# Changing a helical minibinder against a PemK-like protein

The binder covers a mostly helical surface on a PemK-like protein from Hydrogenophilia, with a nonpolar middle and charged edges.

Target sequence: MKEGDVVLAPFRFMDRVEKKLRPCIVIEADAVSVKVVFITSRKVDRAFETEVVLSDAEARLIGLDRASRVDFAKRDRIPRCEVKKVIGNISALPKSRLAGMFRAAKAAGLYDD

Starting binder, 63 residues: HMTLRQRIRRMDRILERDERLERAGPASGESEGERRARTARTRAELVELLLAIFRSQRRNSNQ

Modelled complex:
């Protein structure tokens, strides 16, 4: 498991303590934990500058089953042992989406620290 | 060995170059094959740099 991997990992969904598995992208992997950005298939028709929309075809290149929105402002750090499965890697995306991810991550302040 | 800031600057330069070439389009004199090859090279550079930028944060977090 490494940076760029698309994984299934837990995310606290509401006020409940239960964590639901969600697709996300690993943006930092160390020995004990990973930092991730979350992916949703909801509201894919619009995106903030901190987000990248993937078409159905583009999403399938990285292990997703439908059009999706990557949200670089929605980040979490989780224990490495809570990552369930690697389903793809962003290296499979076309040039325009890789450029979009760099820009969205910058807009979200990811490079500020 | 490049720093995080150096990698970000290189990415910005690559994207600026790419935008210029895309704007030029057919006027560049490139064949379709040449355009596809250039796109593939740029994509490979973006992949390498984006992942290296992410990895730079990993090294810092272990210290």
């Amino acid at each position: 498991m490494k940076e760029g991997d698309v994984v299934l990992a837990p995310f606290r969904f509401m006020d409940r303590v239960e964590k639901k598995l969600r697709p996300c992208i690993v943006i930092e992997a160390d020995a004990v934990s990973v930092k991730v950005v979350f992916i949703t298939s909801r509201k894919v028709d619009r995106a903030f500058e901190t987000e990248v929309v993937l078409s159905d075809a583009e999403a399938r290149l990285i292990g997703l089953d439908r059009a999706s929105r990557v949200d670089f402002a929605k980040r979490d750090r989780i224990p490495r042992c809570e990552v369930k499965k690697v389903i793809g890697n962003i290296s499979a995306l076309p040039k325009s989406r890789l450029a979009g991810m760099f820009r969205a991550a910058k807009a979200a302040g990811l490079y500020d620290d | 060995h490049m720093t995080l800031r150096q990698r970000i600057r290189r990415m910005d330069r690559i994207l600026e170059r790419d935008e210029r070439l895309e704007r030029a389009g057919p006027a560049s004199g490139e064949s379709e094959g040449e355009r596809r090859a250039r796109t593939a090279r740029t994509r490979a550079e973006l992949v390498e740099l984006l992942l290296a930028i992410f990895r730079s944060q990993r090294r810092n977090s272990n210290q």

Target Leu98, Ala99, Phe102 and Tyr111 form the nonpolar middle, which faces both binder helices. Toward one end lie target Ser91 and Lys95; toward the other, target Glu3, Ile27 and Leu110 meet the end of binder helix 2.

All structures and binding effects here are computed, and none is measured. Each design is built on the current lead and compared with it, beginning with the starting binder.

## 1. p.Arg58Phe

With p.Arg58Phe, predicted binding drops sharply. Near the end of helix 2, binder Arg58 forms a salt bridge with target Glu3 and a hydrogen bond to the backbone of target Ala29. Phenylalanine can make neither and settles against target Ile27, Lys35 and Leu110 instead. That packing appears to be a poor substitute for the polar interactions, and Arg58 stays.

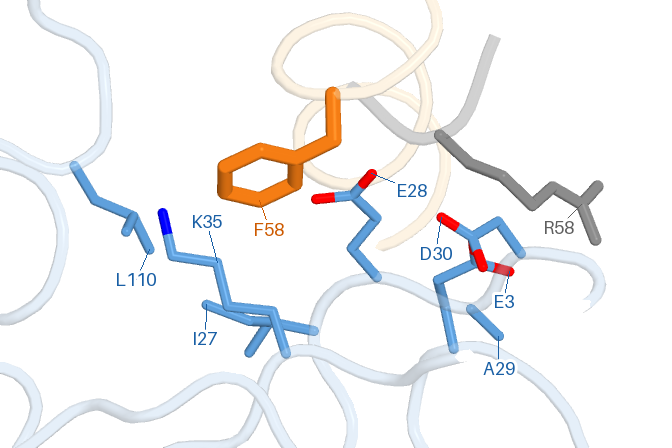
The p.Arg58Phe change near target Glu3, Ile27, Ala29, Lys35 and Leu110, with the old side chain gray, the new one orange and target residues blue. The close-ups each come from a single predicted structure, whose polar contacts are dashed; a bond that most other predictions lack is treated as absent in the text.

## 2. p.Val47Asn

Against the current lead, p.Val47Asn wins on predicted affinity. Binder Val47, in helix 2, rests against target Ser91 and Leu98. Asparagine keeps this packing and adds a hydrogen bond to Ser91, so a small amide plausibly suits the serine better than a purely nonpolar group does. Nearby, binder Arg43 gains contact with target Leu98, while binder Leu46 loses touch with Lys95 and Leu98. This design becomes the current lead.

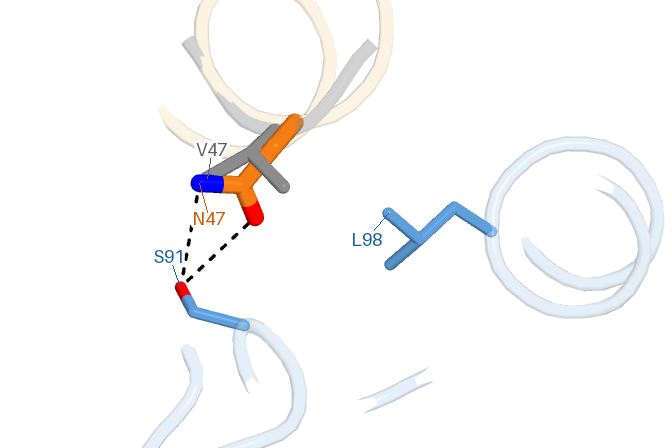
The p.Val47Asn change beside target Ser91 and Leu98.

## 3. p.Ala37Arg

The computed verdict on p.Ala37Arg is inconsequential. Binder position 37, in helix 2, makes no lasting contact with the target as alanine or arginine. The added charge apparently finds no partner there, and the change is not kept.

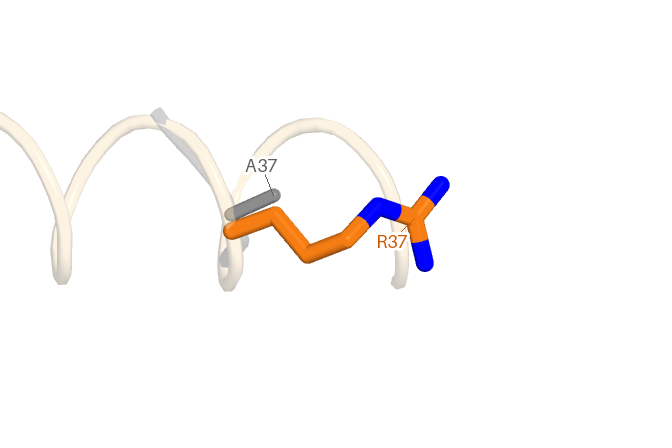
The p.Ala37Arg change, with no target residue close enough to draw.

## 4. p.Arg43Gln

In predicted binding, p.Arg43Gln versus the current lead is a tie. Binder Arg43, in helix 2, hydrogen-bonds to the backbone of target Ser91 and Leu93 and lies along Pro94, Lys95 and Leu98. Glutamine reproduces all of this, suggesting that hydrogen bonding matters here more than charge. Among other shifts, binder Leu46 regains target Lys95 and Leu98, and binder Asn47 loses its bond to Ser91, with no net effect. Arg43 is retained.

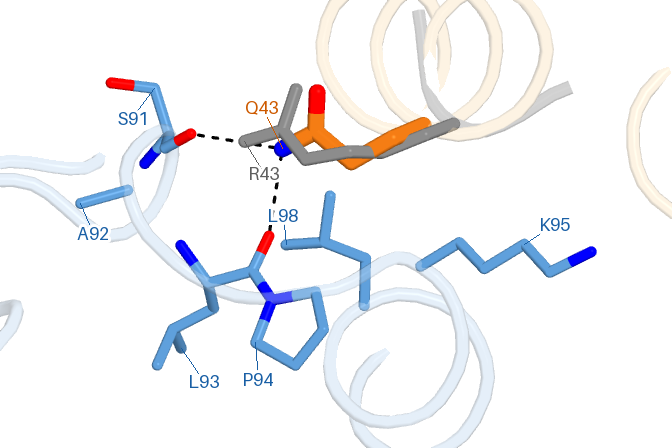
The p.Arg43Gln change with target Ser91, Leu93, Pro94, Lys95 and Leu98.

## 5. p.Glu48Asp

The p.Glu48Asp design is expected to bind on par with the current lead. This shortens an acidic side chain in helix 2, and neither form engages the target. Binder Asp12 slips off target Phe102 without evident cost. Glu48 remains.

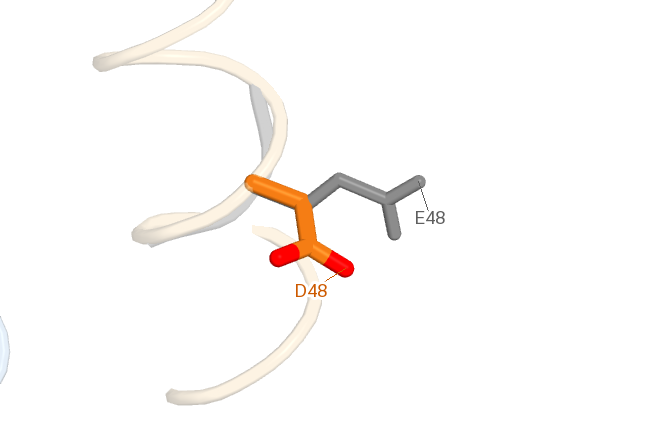
The p.Glu48Asp change, with no target residue near enough to show.

## 6. p.Asp12Arg

Given p.Asp12Arg, modelled binding weakens. Binder Asp12, in helix 1, touches target Phe102 and forms a salt bridge with Lys106. Arginine gives up both and pairs with target Asp113, while contacts also shift around binder Arg43, Leu46 and Asn47. The new salt bridge brings no net benefit, perhaps because a positive charge is unwelcome so near target Lys106. The change is dropped.

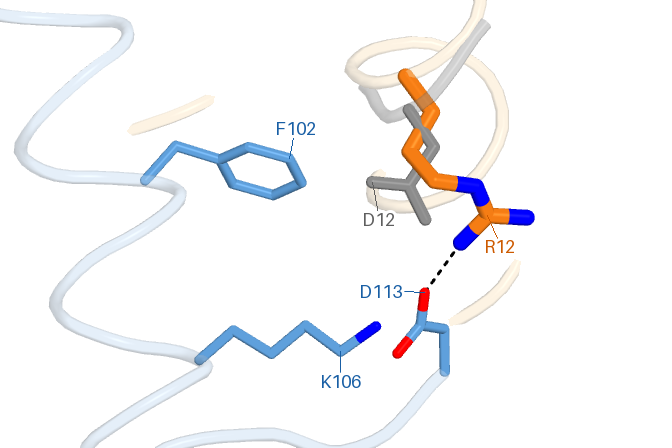
The p.Asp12Arg change among target Phe102, Lys106 and Asp113.

## 7. p.Arg55Ala

Set against the current lead, p.Arg55Ala ties on predicted affinity. Binder Arg55, in helix 2, leans on target Glu3, which the much shorter alanine only grazes. Binder Leu46 meanwhile regains contact with target Lys95. The long side chain at position 55 seems to contribute little, but removing it offers no advantage, so it stays.

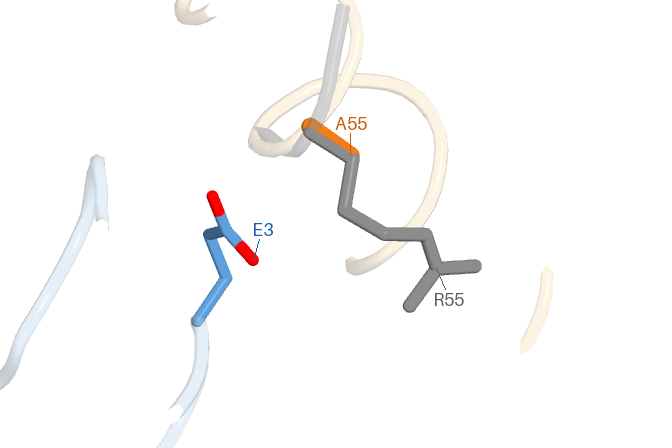
The p.Arg55Ala change next to target Glu3.

## 8. p.Glu45Met

For p.Glu45Met, the computed verdict is beneficial. Neither glutamate nor methionine at this helix 2 position holds a contact with the target, so direct contacts do not explain the gain. Methionine favors helices and removes a charge, which might help the binder's own structure.

Elsewhere, binder Leu46 returns to target Leu98 and binder Arg5 reaches Asp113. Binder Asp12 leaves target Phe102 and Lys106 and sits near the like-charged Asp113. Binder Asn47 loses its hydrogen bond to target Ser91, so that bond is evidently not essential. This design, with Asn47 and Met45, becomes the current lead.

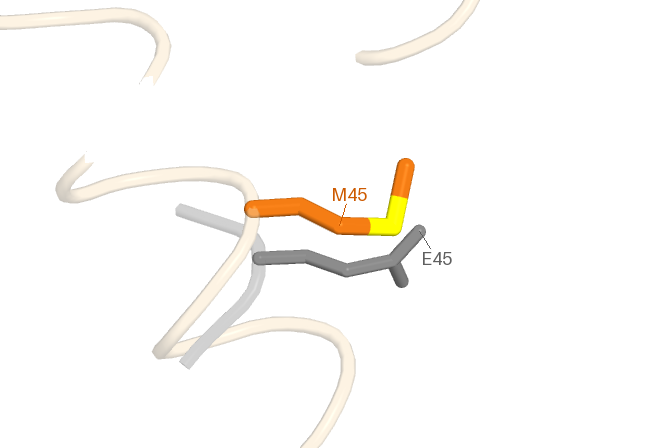
The p.Glu45Met change, with no target residue within drawing range.

## 9. p.Glu22Lys

Comparing p.Glu22Lys with the current lead, the predicted advantage goes to the lead. Binder Glu22, in helix 1, forms a salt bridge with target Lys95. Lysine reverses the charge and makes no stable contact, and the lost pairing is the likely cost. Binder Asp12 recovers target Phe102 and Lys106, but this does not make up the difference. Glu22 is kept.

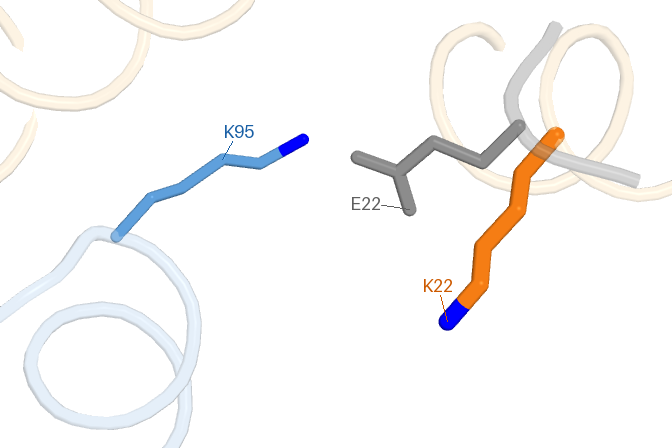
The p.Glu22Lys change near target Lys95.

## 10. p.Ile8Arg

The p.Ile8Arg design is expected to bind far more weakly than the current lead. Binder Ile8, in helix 1, nestles against target Phe102, Tyr111 and Asp113. Arginine keeps Tyr111 and hydrogen-bonds to its backbone, but loses the other two. Binder Arg5 and Leu46 also lose contact with target Asp113 and Leu98, respectively. A compact nonpolar side chain probably fits between the aromatic rings much better than a long charged one. Ile8 stays.

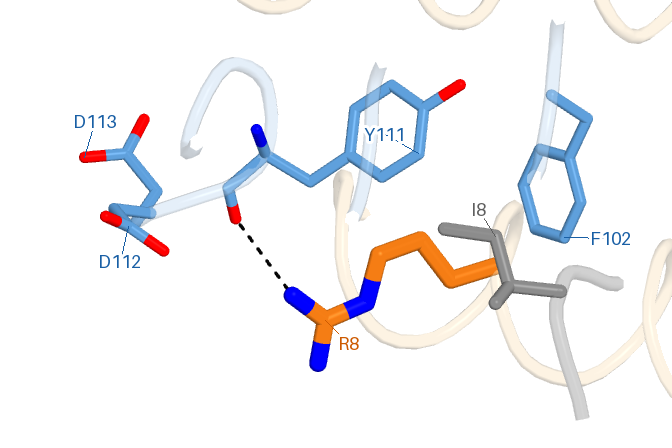
The p.Ile8Arg change with target Phe102, Tyr111 and Asp113.

## 11. p.Leu46Val

With p.Leu46Val, predicted binding stays level. Binder Leu46, in helix 2, covers target Leu98, Ala99 and Phe102. The smaller valine no longer reaches Ala99 but holds the larger two, which may be enough. Surrounding contacts trade off: binder Asn47 regains its bond to target Ser91, for example, while binder Leu50 loses Leu98. The current lead keeps Leu46.

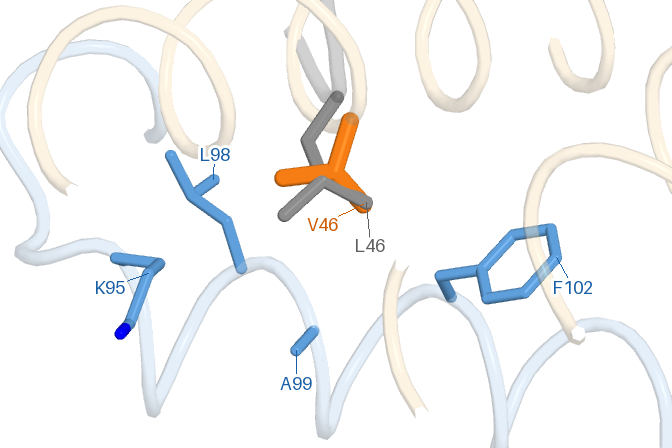
The p.Leu46Val change facing target Leu98, Ala99 and Phe102.

## 12. p.Arg43Gln

Against the current lead, which now carries Met45, p.Arg43Gln ties on modelled affinity. Glutamine again preserves the hydrogen bonds to the backbone of target Ser91 and Leu93 and the contacts with Lys95 and Leu98, though this time it loses Pro94. Agreement with design 4 supports the inference that binder position 43 needs no charge. Arg43 is left in place.

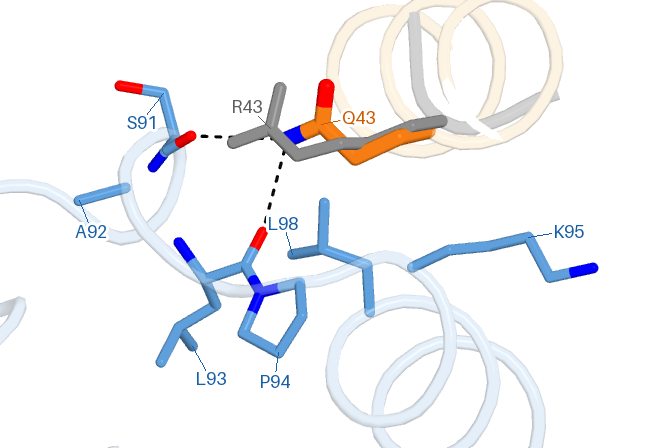
The p.Arg43Gln change alongside target Ser91, Leu93, Pro94, Lys95 and Leu98.

## 13. p.Asp12Glu

The prediction rates p.Asp12Glu inconsequential. In the current lead, binder Asp12 merely lies near the like-charged target Asp113. The longer glutamate reaches target Phe102 and forms a salt bridge with Lys106, yet remains close to Asp113. Together with design 6, this suggests that an acid suits the position better than arginine, although the bridge itself adds little. Asp12 stays.

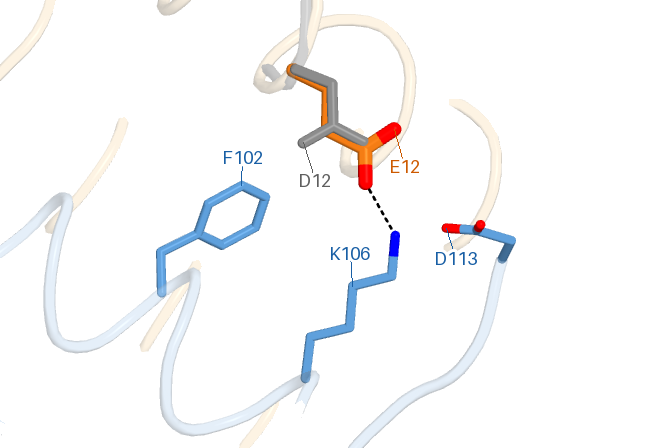
The p.Asp12Glu change near target Phe102, Lys106 and Asp113.

## 14. p.Arg55Gln

Between p.Arg55Gln and the current lead, predicted binding is even. Binder Arg55 now forms a salt bridge with target Glu3 as well as resting against it. Glutamine keeps only the packing, and binder Gln57 loses its packing against target Leu110. As with alanine, the charge appears dispensable, possibly because binder Arg58 also pairs with Glu3. The change is not carried forward.

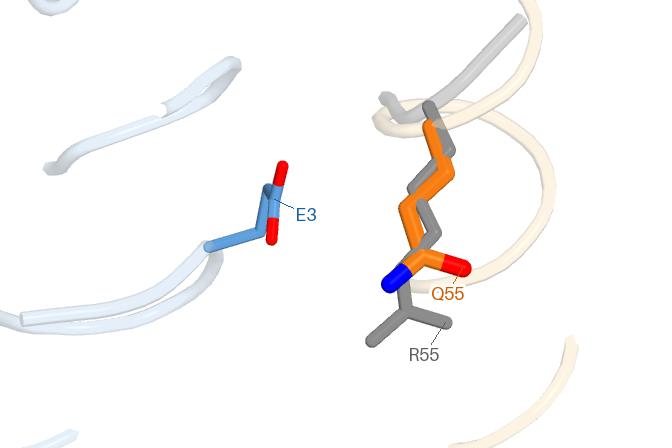
The p.Arg55Gln change beside target Glu3.

## 15. p.Gln57Met

The p.Gln57Met design is expected to show weaker binding than the current lead. Binder Gln57, late in helix 2, lies against target Leu110 and hydrogen-bonds to its backbone. Methionine lacks the amide, leaves Leu110 and only brushes target Lys35. Other contacts shift too, with binder Arg55 no longer resting on target Glu3, but the missing backbone bond is the most direct explanation. Gln57 is retained.

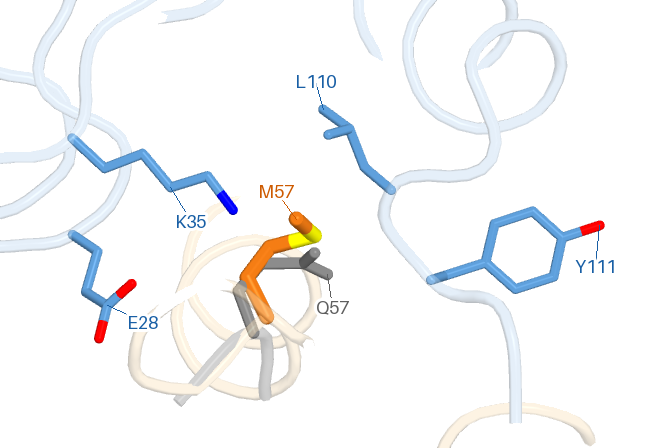
The p.Gln57Met change with target Lys35 and Leu110.

## 16. p.Arg55Tyr

Given p.Arg55Tyr, predicted binding falls steeply. Tyrosine loses both the packing and the salt bridge with target Glu3 and finds no other partner. Since alanine and glutamine are tolerated at this binder position, the missing charge cannot readily account for the fall. The bulky ring may be hard to accommodate, though the contacts do not show why the loss is so large. Arg55 stays.

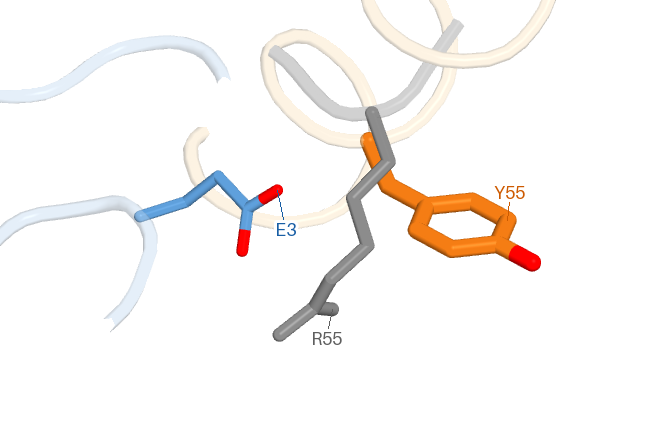
The p.Arg55Tyr change near target Glu3.

## 17. p.His1Met

Relative to the current lead, p.His1Met draws level on predicted affinity. The binder's first residue sits in a loop and has no persistent contact with the target in either form, which fits the lack of effect. His1 remains.

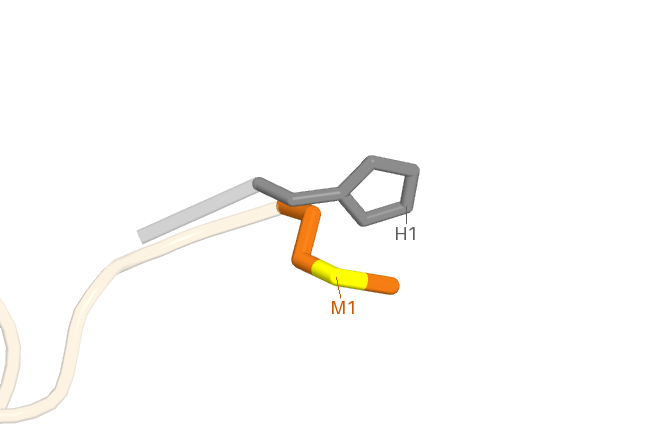
The p.His1Met change, with no target residue close enough to appear.

## 18. p.Gln57Asn

The modelled effect of p.Gln57Asn is negligible. The shorter asparagine loses the packing of binder Gln57 against target Leu110 but keeps the hydrogen bond to its backbone. Set beside the methionine in design 15, this points to the hydrogen bond as the useful part of the contact. The current lead keeps Gln57.

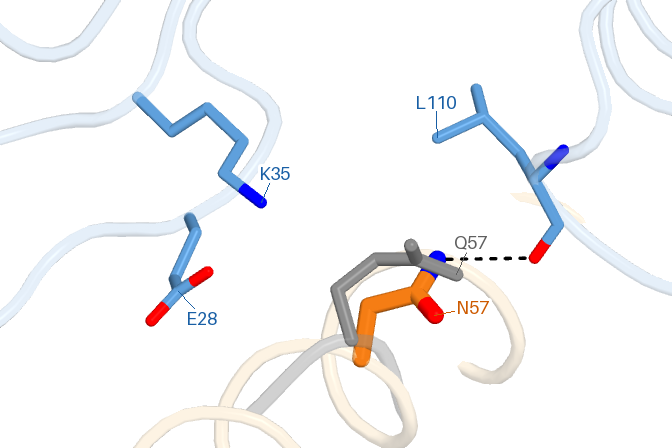
The p.Gln57Asn change with target Glu28, Lys35 and Leu110.

## 19. p.Arg9Met

For predicted binding, p.Arg9Met versus the current lead ends in a tie. Binder Arg9, in helix 1, has only a glancing contact with target Asp113, and methionine makes no lasting one. So marginal a contact presumably contributes little. The change is not adopted.

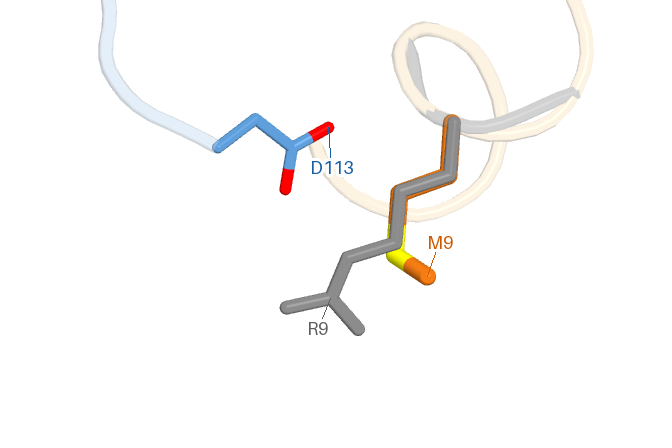
The p.Arg9Met change near target Asp113.

## The best design and what the target favors

The best design overall is design 8, which carries p.Glu45Met/p.Val47Asn. It is predicted to bind far better than the starting binder, and its interface is modelled with confidence.

Its sequence: HMTLRQRIRRMDRILERDERLERAGPASGESEGERRARTARTRAMLNELLLAIFRSQRRNSNQ

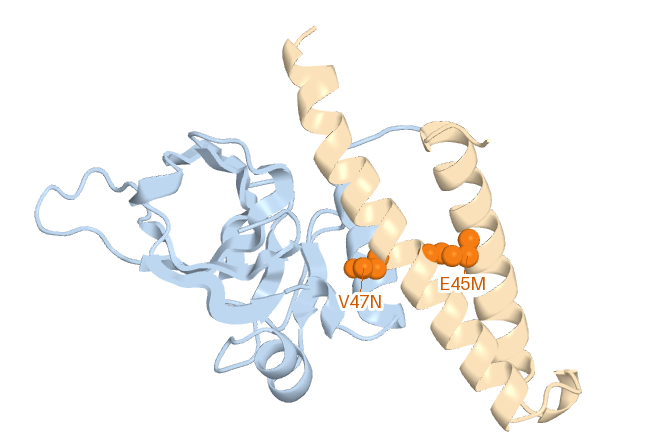
The whole final complex, with the target pale blue, the binder pale orange and side chains that differ from the start as orange spheres.

The predictions favor nonpolar cover over target Leu98, Phe102 and Tyr111. Binder Ile8 appears especially important, and position 46 accepts leucine or valine. Binder Met11, Leu15, Leu49, Leu50 and Ile53 complete this patch, and Phe54 lies against target Ile27 and Phe72, though none of these is varied here.

Around that core, the predictions favor well-matched polar groups: an acid at binder position 22 for target Lys95, arginine at 58 for target Glu3, and an amide at 57 for the backbone of target Leu110. Arginine or glutamine at 43 serves the backbone of target Ser91 and Leu93. Asparagine is preferred to valine at 47, beside target Ser91, and methionine to glutamate at 45, for reasons the contacts leave open.

The changes to avoid, by these predictions, are above all arginine at binder position 8, tyrosine at 55 and phenylalanine at 58, followed by arginine at 12, lysine at 22 and methionine at 57. A new hydrogen bond or salt bridge is no guarantee of better predicted binding, especially when it displaces contacts that already suit the target.